A tryptophan on a strand of the target, an ATP-binding protein, lies amid a site made of aromatic side chains and leucine-rich loops. The binder is a 67-residue minibinder with two helices. All structures and binding effects described here, however reasonable they look, are computed rather than measured.

Target sequence: MDARRARAHEYLAEELDAYAHWYVAPASSSGGHFLTLTLFAECGNAARAARGQTAEFLRGAGADDVVDDARLIVSELVGNVVNHAVPEPSLSRPDGSRRIDVEFKMWPKWLFIGVADEDSTPPLLPLGDTFSPDLLGPLSEAVLPDSGRGLLIVQRLAAAVWWTPKDGGGKTVWCRLDLDGASGGASS

Starting binder: SKREFLRKTLREFGESFEASARQNIRTPRRAMLKGKGVSPEEFDAFVEPALKPAVDKYMAAYDYELN

Predicted complex (target, then binder):
């Protein structure tokens, strides 16, 4: 890569990083329970921008106690897209850019984080405590994924991890965090 | 209402969790264990009975809100 191309790539990354603030809906508004961020994997700071926006949203929503865990989860999930996602052909762009959407859905007891990409390949999620490890005990070592250390971190931090396919291609990886200290304001 | 939207969201996530768990257990791990000599039938005999308890454990977090 010559110096002109490297410099242009650096400018694009800085511009997209700054632009991410403009895609953030006002998280502190009266509708601040939900937020969607749009990022591009080719921005050299996508994971960092996502972490910053995550912290800003959660602090603005009064969920300070989960900020550190949520930042780590978002960083790992966005990093997985940056490093591994191969878009469906119908979603490919001529410039090779890959869209990432980070979604937050917050309720008094639960925070849901979704990271969407354009790769329909089912993720190879570590199953850890998500399923009954005792039932899989004799096979547990044989079924462990060979990669995905970032997804192991997500599994340790989140109460649940799963995924959904997206209409039109791509997928969303979802995490649930259980919010501590939420008094029993919600009732059935 | 806000409560109805929450309940709908929790049910939809429950369905998504179950679908994801079934595919995530069956597809990648069946292939890996088949390569190690475990037949798909042996794999399913160990795994299919675990799916309901796994989904029930996930949904238990929502019991108060849904019931």
């Amino acid at each position: 890569m010559d110096a002109r191309r490297a410099r242009a790539h650096e400018y694009l990354a800085e511009e997209l990083d700054a632009y991410a603030h403009w895609y953030v809906a006002p998280a502190s508004s009266s509708g601040g329970h939900f937020l969607t961020l749009t990022l591009f994997a080719e921005c050299g700071n996508a994971a960092r921008a996502a972490r910053g926006q995550t912290a800003e949203f959660l602090r603005g929503a009064g969920a300070d106690d989960v900020v550190d865990d949520a930042r780590l989860i978002v960083s790992e999930l966005v990093g997985n897209v940056v490093n591994h996602a191969v878009p469906e052909p119908s979603l490919s762009r001529p410039d090779g850019s890959r869209r990432i959407d980070v979604e937050f859905k917050m309720w008094p007891k639960w925070l849901f984080i979704g990271v969407a990409d354009e790769d329909s390949t089912p993720p190879l999620l570590p199953l850890g405590d998500t399923f009954s490890p005792d039932l899989l005990g004799p096979l547990s070592e044989a079924v462990l994924p060979d990669s995905g250390r970032g997804l192991l971190i997500v599994q340790r931090l989140a109460a649940a991890v799963w995924w959904t396919p997206k209409d039109g291609g791509g997928k969303t990886v979802w995490c649930r965090l259980d919010l501590d200290g939420a008094s029993g304001g919600a009732s059935s | 209402s806000k409560r109805e939207f929450l309940r709908k969201t929790l049910r939809e996530f429950g369905e998504s969790f179950e679908a994801s768990a079934r595919q995530n257990i069956r597809t990648p791990r069946r292939a890996m264990l088949k390569g190690k000599g475990v037949s798909p039938e042996e794999f399913d005999a160990f795994v299919e009975p675990a799916l309901k308890p796994a989904v029930d454990k996930y949904m238990a977090a929502y019991d108060y809100e849904l019931n």

That tryptophan is the target's Trp162, met by binder Phe13, Phe17 and Ser20 from helix 1 and Tyr58 from helix 2. Every swap below is made in the binder and judged against the parent sequence, the best design up to that point.

What does Phe5→Arg do near the start of helix 1?

Result: A large predicted loss. Phe5 rests against target Phe34 and Trp107, and with arginine the model finds no reliable placement for the binder. A charged group is probably a poor substitute for a ring on this aromatic patch.

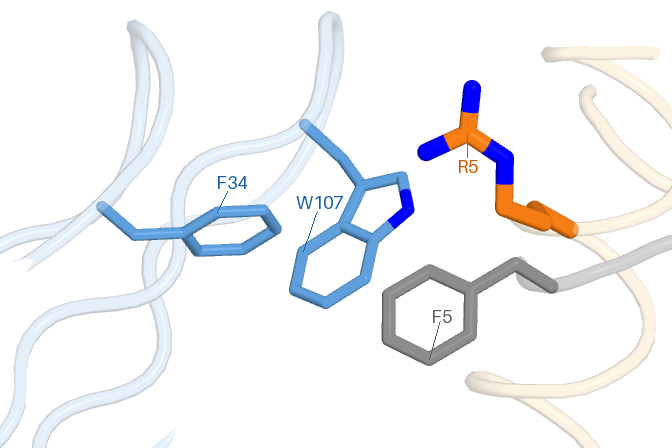
Phe5→Arg beside target Phe34 and Trp107, with the old side chain gray, the new one orange and target residues blue. In every panel, a dashed line is a polar contact in that particular model; the text counts only contacts that most of the models share.

How do Phe5→Tyr, Phe13→Val and Tyr62→Gln fare together?

Result: The variant is far less likely to bind, by the model, and its position is uncertain. In the parent sequence, Phe13 meets target Phe112, Trp162 and Trp174, while Tyr62 on helix 2 meets target Trp110, Phe112 and Arg176. Losing these rings may hollow out the interface, though no single swap can be blamed.

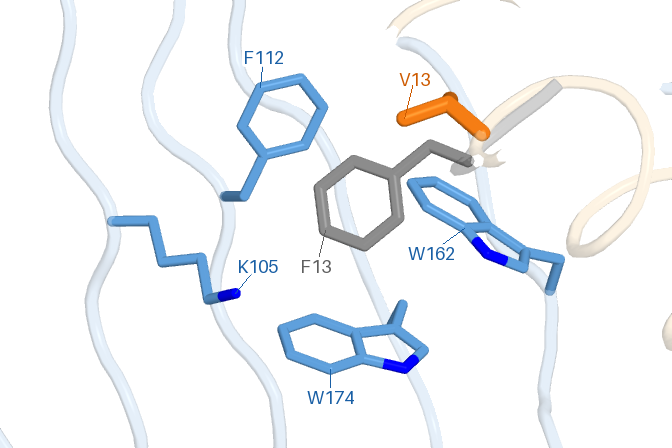
Phe13→Val, overlaid on the parent's pose, near target Phe112, Trp162 and Trp174.

What follows from Thr9→Phe in helix 1?

Result: The modelled interface deteriorates sharply, leaving no dependable arrangement. Thr9 only grazes target Trp107, and a bulky ring may not fit in the space available.

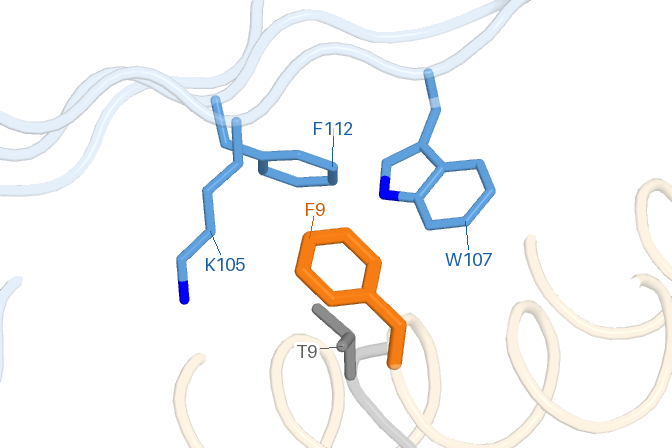
Thr9→Phe near target Lys105, Trp107 and Phe112.

And Arg29→Leu, farther along that helix?

Result: This swap is computed to be strongly unfavorable. Arg29 makes only glancing contact with target Leu125 and Pro126, which does little to explain why the variant cannot be placed with confidence.

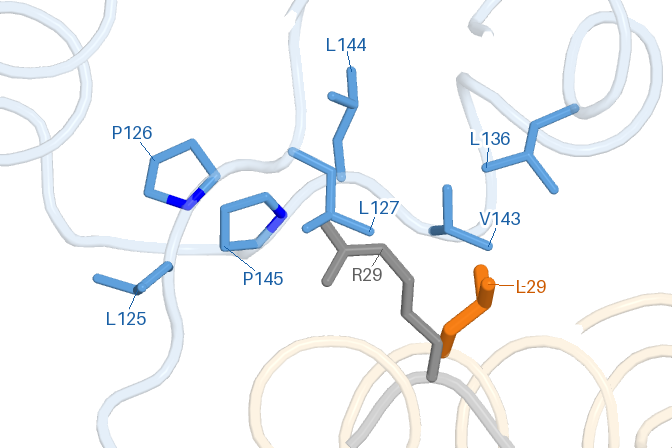
Arg29→Leu, overlaid on the parent's pose, near target Leu125, Pro126 and Leu127.

What comes of combining Lys2→Ile, Arg3→Asn and Ile25→Phe?

Result: A large predicted loss, with no settled binding geometry. Of these helix 1 residues, only Ile25 steadily touches the target, at Leu127 and Phe131. Phenylalanine might crowd that loop, but its effect cannot be separated from the others.

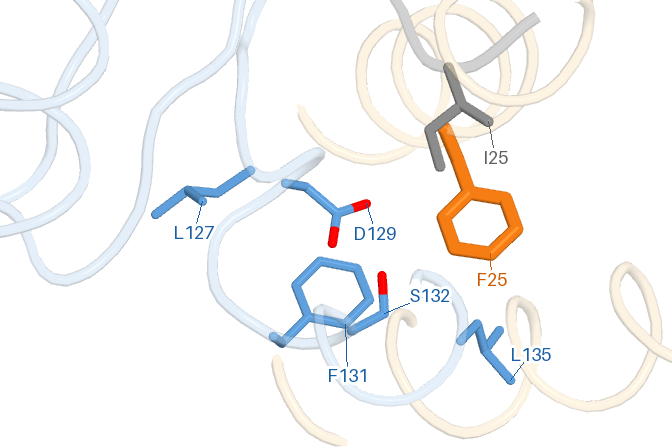
Ile25→Phe beside target Leu127 and Phe131.

How does the binder respond to Arg3→His, Leu6→Pro and Tyr62→Glu?

Result: By the model it is much less likely to bind, and no clear complex emerges. Arg3 has no stable partner, but Leu6 leans on target Trp107 and Tyr62 hydrogen-bonds to target Arg176. Proline may disrupt helix 1, and glutamate lacks tyrosine's broad packing face; either could contribute.

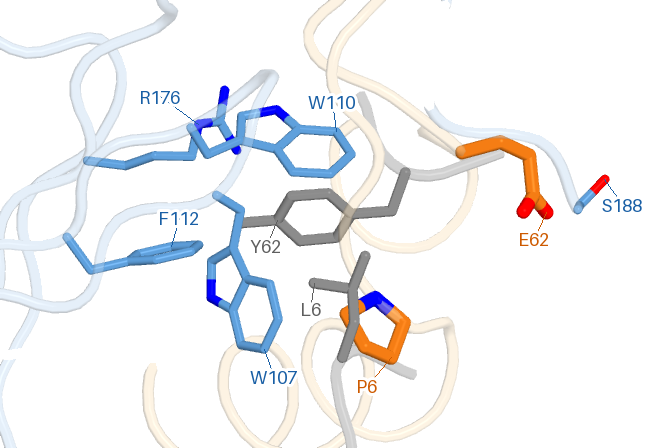
Tyr62→Glu and Leu6→Pro, overlaid on the parent's pose, near target Trp107, Trp110, Phe112 and Arg176.

What happens with Asn67→Asp at the binder's C-terminus?

Result: The swap is computed to be highly unfavorable, and the binder's placement becomes unreliable. Asn67 has no lasting contact with the target, so the contacts offer no explanation.

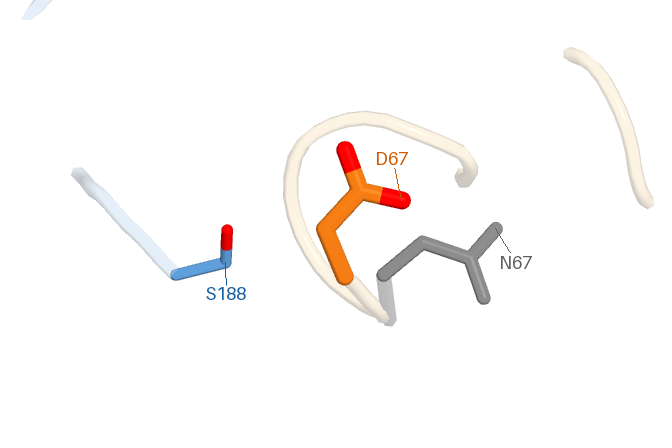
Asn67→Asp, overlaid on the parent's pose, with target Ser188.

What about Arg7→Ala in helix 1?

Result: Another large predicted loss, without a trustworthy pose. Arg7 does not steadily engage the target, and the cause is not evident from the interface.

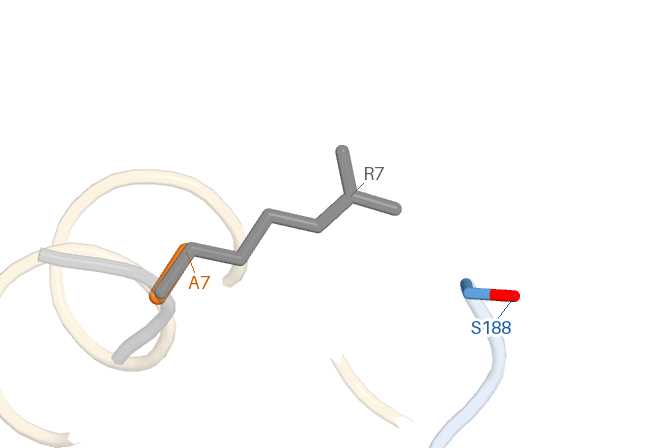
Arg7→Ala, overlaid on the parent's pose, with target Ser188.

What does Pro28→His do in helix 1?

Result: The modelled interface improves greatly. Pro28 merely brushes target Leu124, whereas histidine lies against target Leu124, Leu127 and Val143 and hydrogen-bonds to the backbone of Leu125. On helix 2, binder Ala50 gains contact with target Phe131, and binder Ala54 with target Thr130. Histidine plausibly suits this loop because its ring can cover nonpolar side chains while a nitrogen pairs with exposed backbone. Removing proline may also help the helix. This variant becomes the parent sequence.

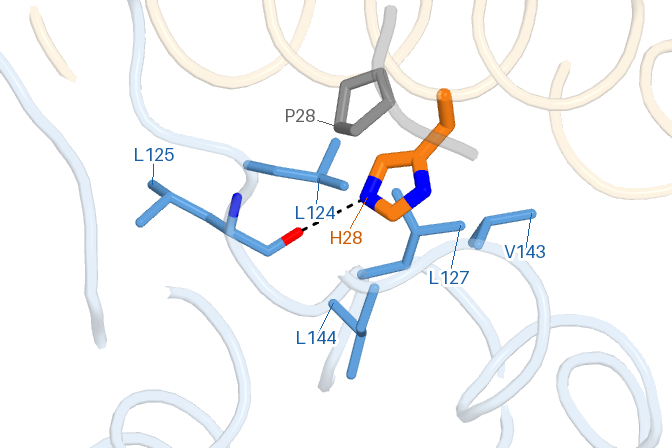
Pro28→His, with the old binder overlaid on the new pose, near target Leu124, Leu125, Leu127 and Val143.

How do Lys2→Gly, Phe46→Arg and Pro49→Lys fare together?

Result: A predicted gain. In the parent sequence, Lys2 now touches target Ser29 and forms a backbone hydrogen bond with it; glycine only skims target Ser28, Ser30 and Trp107. On helix 2, Arg46 gives up phenylalanine's packing against target Leu135 and Leu139, and position 49 has no steady contact before or after.

Elsewhere, binder Ser16 gains a hydrogen bond to target Trp162 and binder Gln23 meets target Pro122, while binder Phe43 and Ala50 part from target Leu139 and Phe131, respectively. Replacing a helical proline may let the binder seat differently, but no swap is tested alone. All three are carried into the new parent sequence.

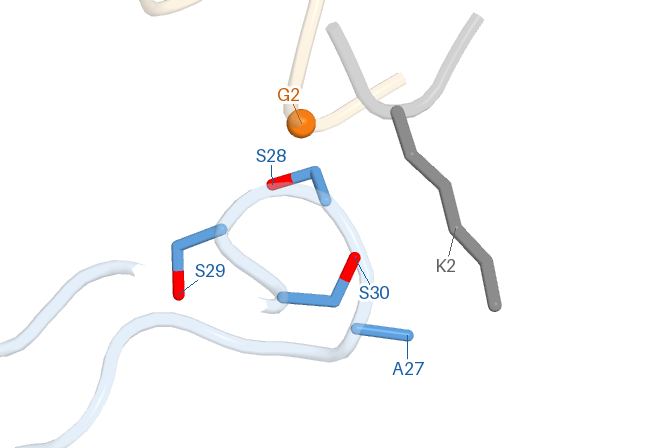
Lys2→Gly near target Ser28, Ser29 and Ser30.

What follows from Tyr64→Glu in helix 2?

Result: Predicted binding is essentially unchanged. A faint contact with target Lys109 becomes a salt bridge, perhaps worth little because water competes for exposed charges. The parent sequence keeps Tyr64.

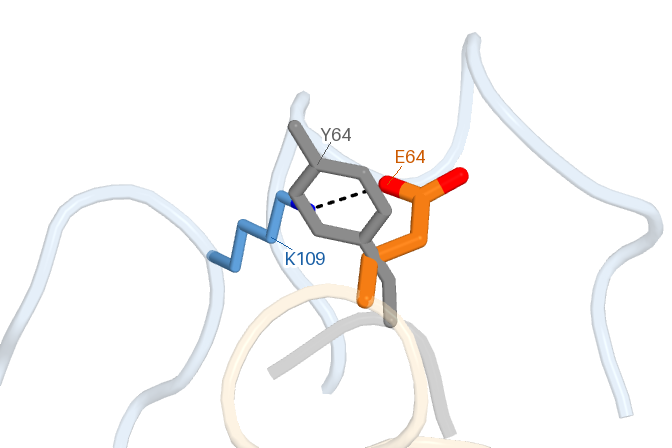
Tyr64→Glu beside target Lys109.

And Ala54→Arg, on the same helix?

Result: The swap is computed to be about neutral. Alanine sits against target Phe131, while arginine lightly touches target Leu127, Gly128, Asp129 and Ser132. These loose contacts may just offset the lost packing, and the swap is not kept.

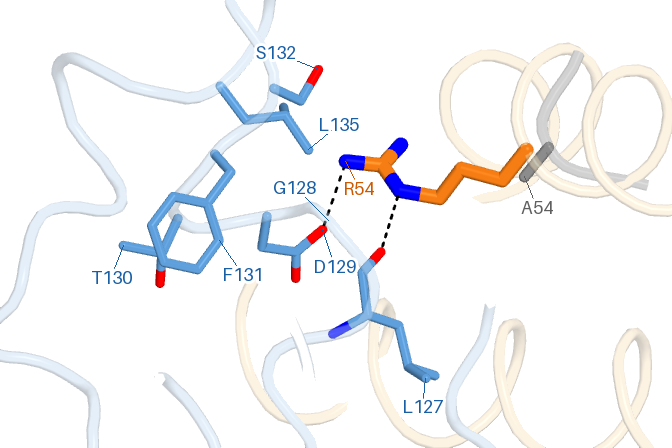
Ala54→Arg near target Leu127, Asp129, Phe131 and Ser132.

What does Tyr62→Val do?

Result: The modelled interface deteriorates severely, and the binder has no well-defined position. Tyrosine covers target Trp110, Phe112 and Arg176 and hydrogen-bonds to that arginine. Valine is short and has no hydroxyl. Together with the earlier variants carrying glutamine or glutamate here, this single swap suggests a need for tyrosine's large ring.

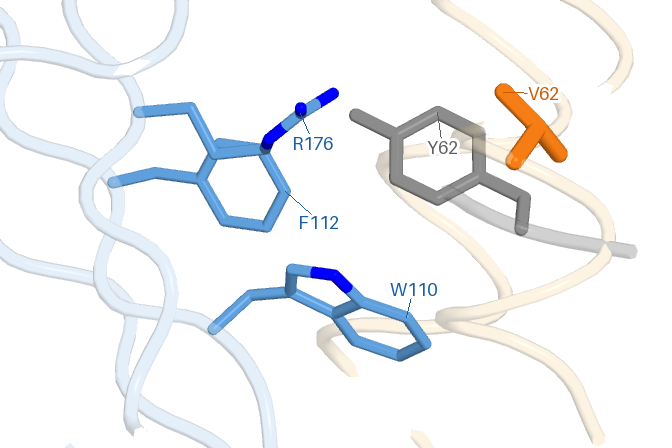
Tyr62→Val, overlaid on the parent's pose, near target Trp110, Phe112 and Arg176.

What comes of Leu10→His, Arg29→Glu and Glu65→Arg?

Result: This variant is far less likely to bind, by the model, which cannot settle on a complex. In the parent sequence, Leu10 nestles against target Trp110 and Phe112, Arg29 now rests on target Leu135, and Glu65 grazes target Trp110. Burying a polar histidine could be costly, though the charge reversals may matter too.

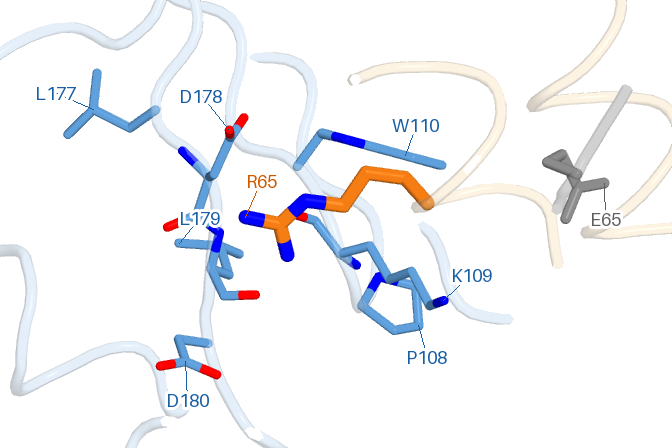
Glu65→Arg, overlaid on the parent's pose, near target Lys109, Trp110 and Asp178.

How does the binder respond to Ser1→Met, Phe5→Asp and Leu6→Ala?

Result: The combination is computed to be very unfavorable. Position 1 stays out of steady contact, and Asp5 loses the packing against target Phe34 and Trp107. Ala6 still touches target Trp107 but no longer reaches Trp110. Binder Leu10 picks up target Trp107, apparently too little to replace the lost nonpolar cover.

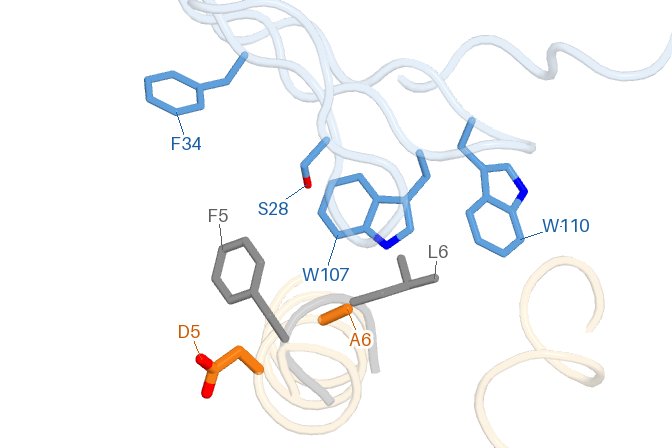
Leu6→Ala and Phe5→Asp near target Phe34, Trp107 and Trp110.

What happens with Leu10→Pro?

Result: A large predicted loss, with no credible placement. Proline lacks both leucine's reach toward target Trp110 and Phe112 and the backbone hydrogen that a helix uses for bonding, so packing and fold may both suffer.

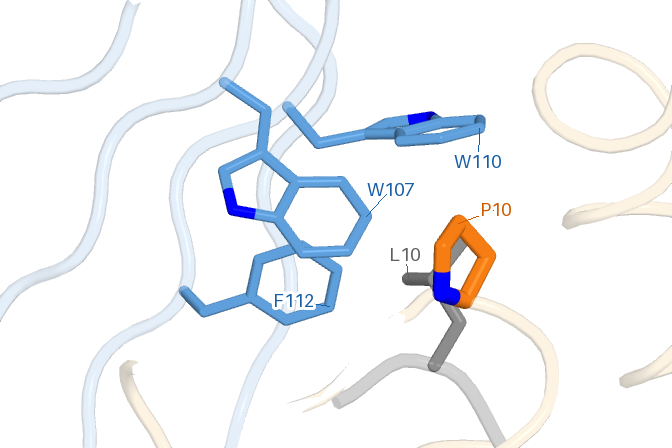
Leu10→Pro beside target Trp107, Trp110 and Phe112.

What about Asn24→Glu in helix 1?

Result: The modelled interface deteriorates greatly. Asn24 touches target Leu125; glutamate keeps that contact, hydrogen-bonds to its backbone and also reaches target Leu124 and Leu127. Yet binder Leu6 loses target Trp110, binder Gln23 loses target Pro122, and the backbone hydrogen bond between binder Tyr58 and target Arg176 disappears. The longer, charged side chain may shift the whole binder, so that added local contact comes at a cost farther away.

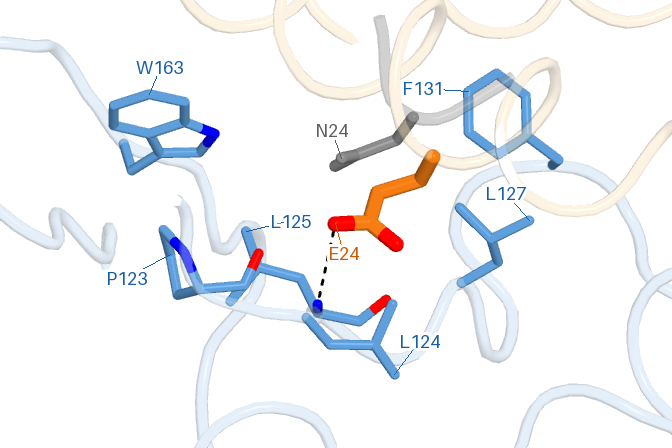
Asn24→Glu near target Leu124, Leu125 and Leu127.

The best design overall carries Lys2→Gly, Pro28→His, Phe46→Arg and Pro49→Lys. It shows a large predicted gain over the start, and its interface is modelled with confidence.

Final binder: SGREFLRKTLREFGESFEASARQNIRTHRRAMLKGKGVSPEEFDARVEKALKPAVDKYMAAYDYELN

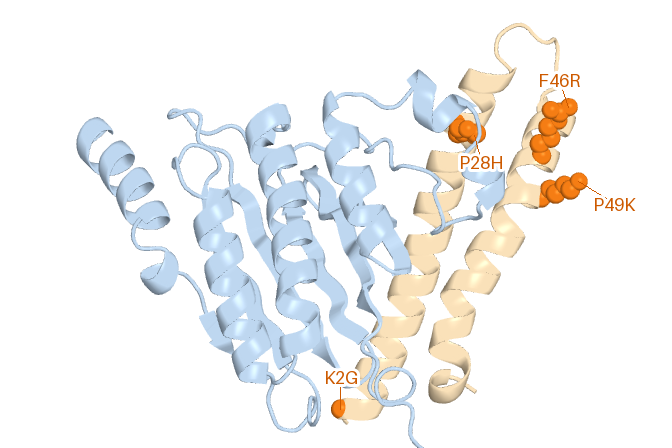
The final complex, with the target pale blue, the binder pale orange and side chains that differ from the start as orange spheres.

For this target, the predictions favor a binder that covers the aromatic strands with large nonpolar side chains. Binder Phe5, Leu6 and Leu10 serve the patch formed by target Phe34, Trp107, Trp110 and Phe112. Binder Phe13, Phe17 and Tyr58 gather around target Trp162, and binder Tyr62 supplies both a ring and a hydrogen bond at target Arg176. Small polar residues complete this face, with binder Ser16 and Ser20 hydrogen-bonding to target Trp162 and Trp163, although neither serine is varied here.

Beside the target's leucine-rich loop, the predictions prefer histidine to proline at binder position 28, where it finally rests on target Leu127 and Leu139, and asparagine to glutamate at position 24. They disfavor charge at position 5, a bulky ring at 9, proline in the early turns of helix 1, and smaller side chains at 62. An added salt bridge or hydrogen bond does not ensure a predicted gain, and even positions without target contacts, such as binder Arg7 and Asn67, cannot be assumed free to change.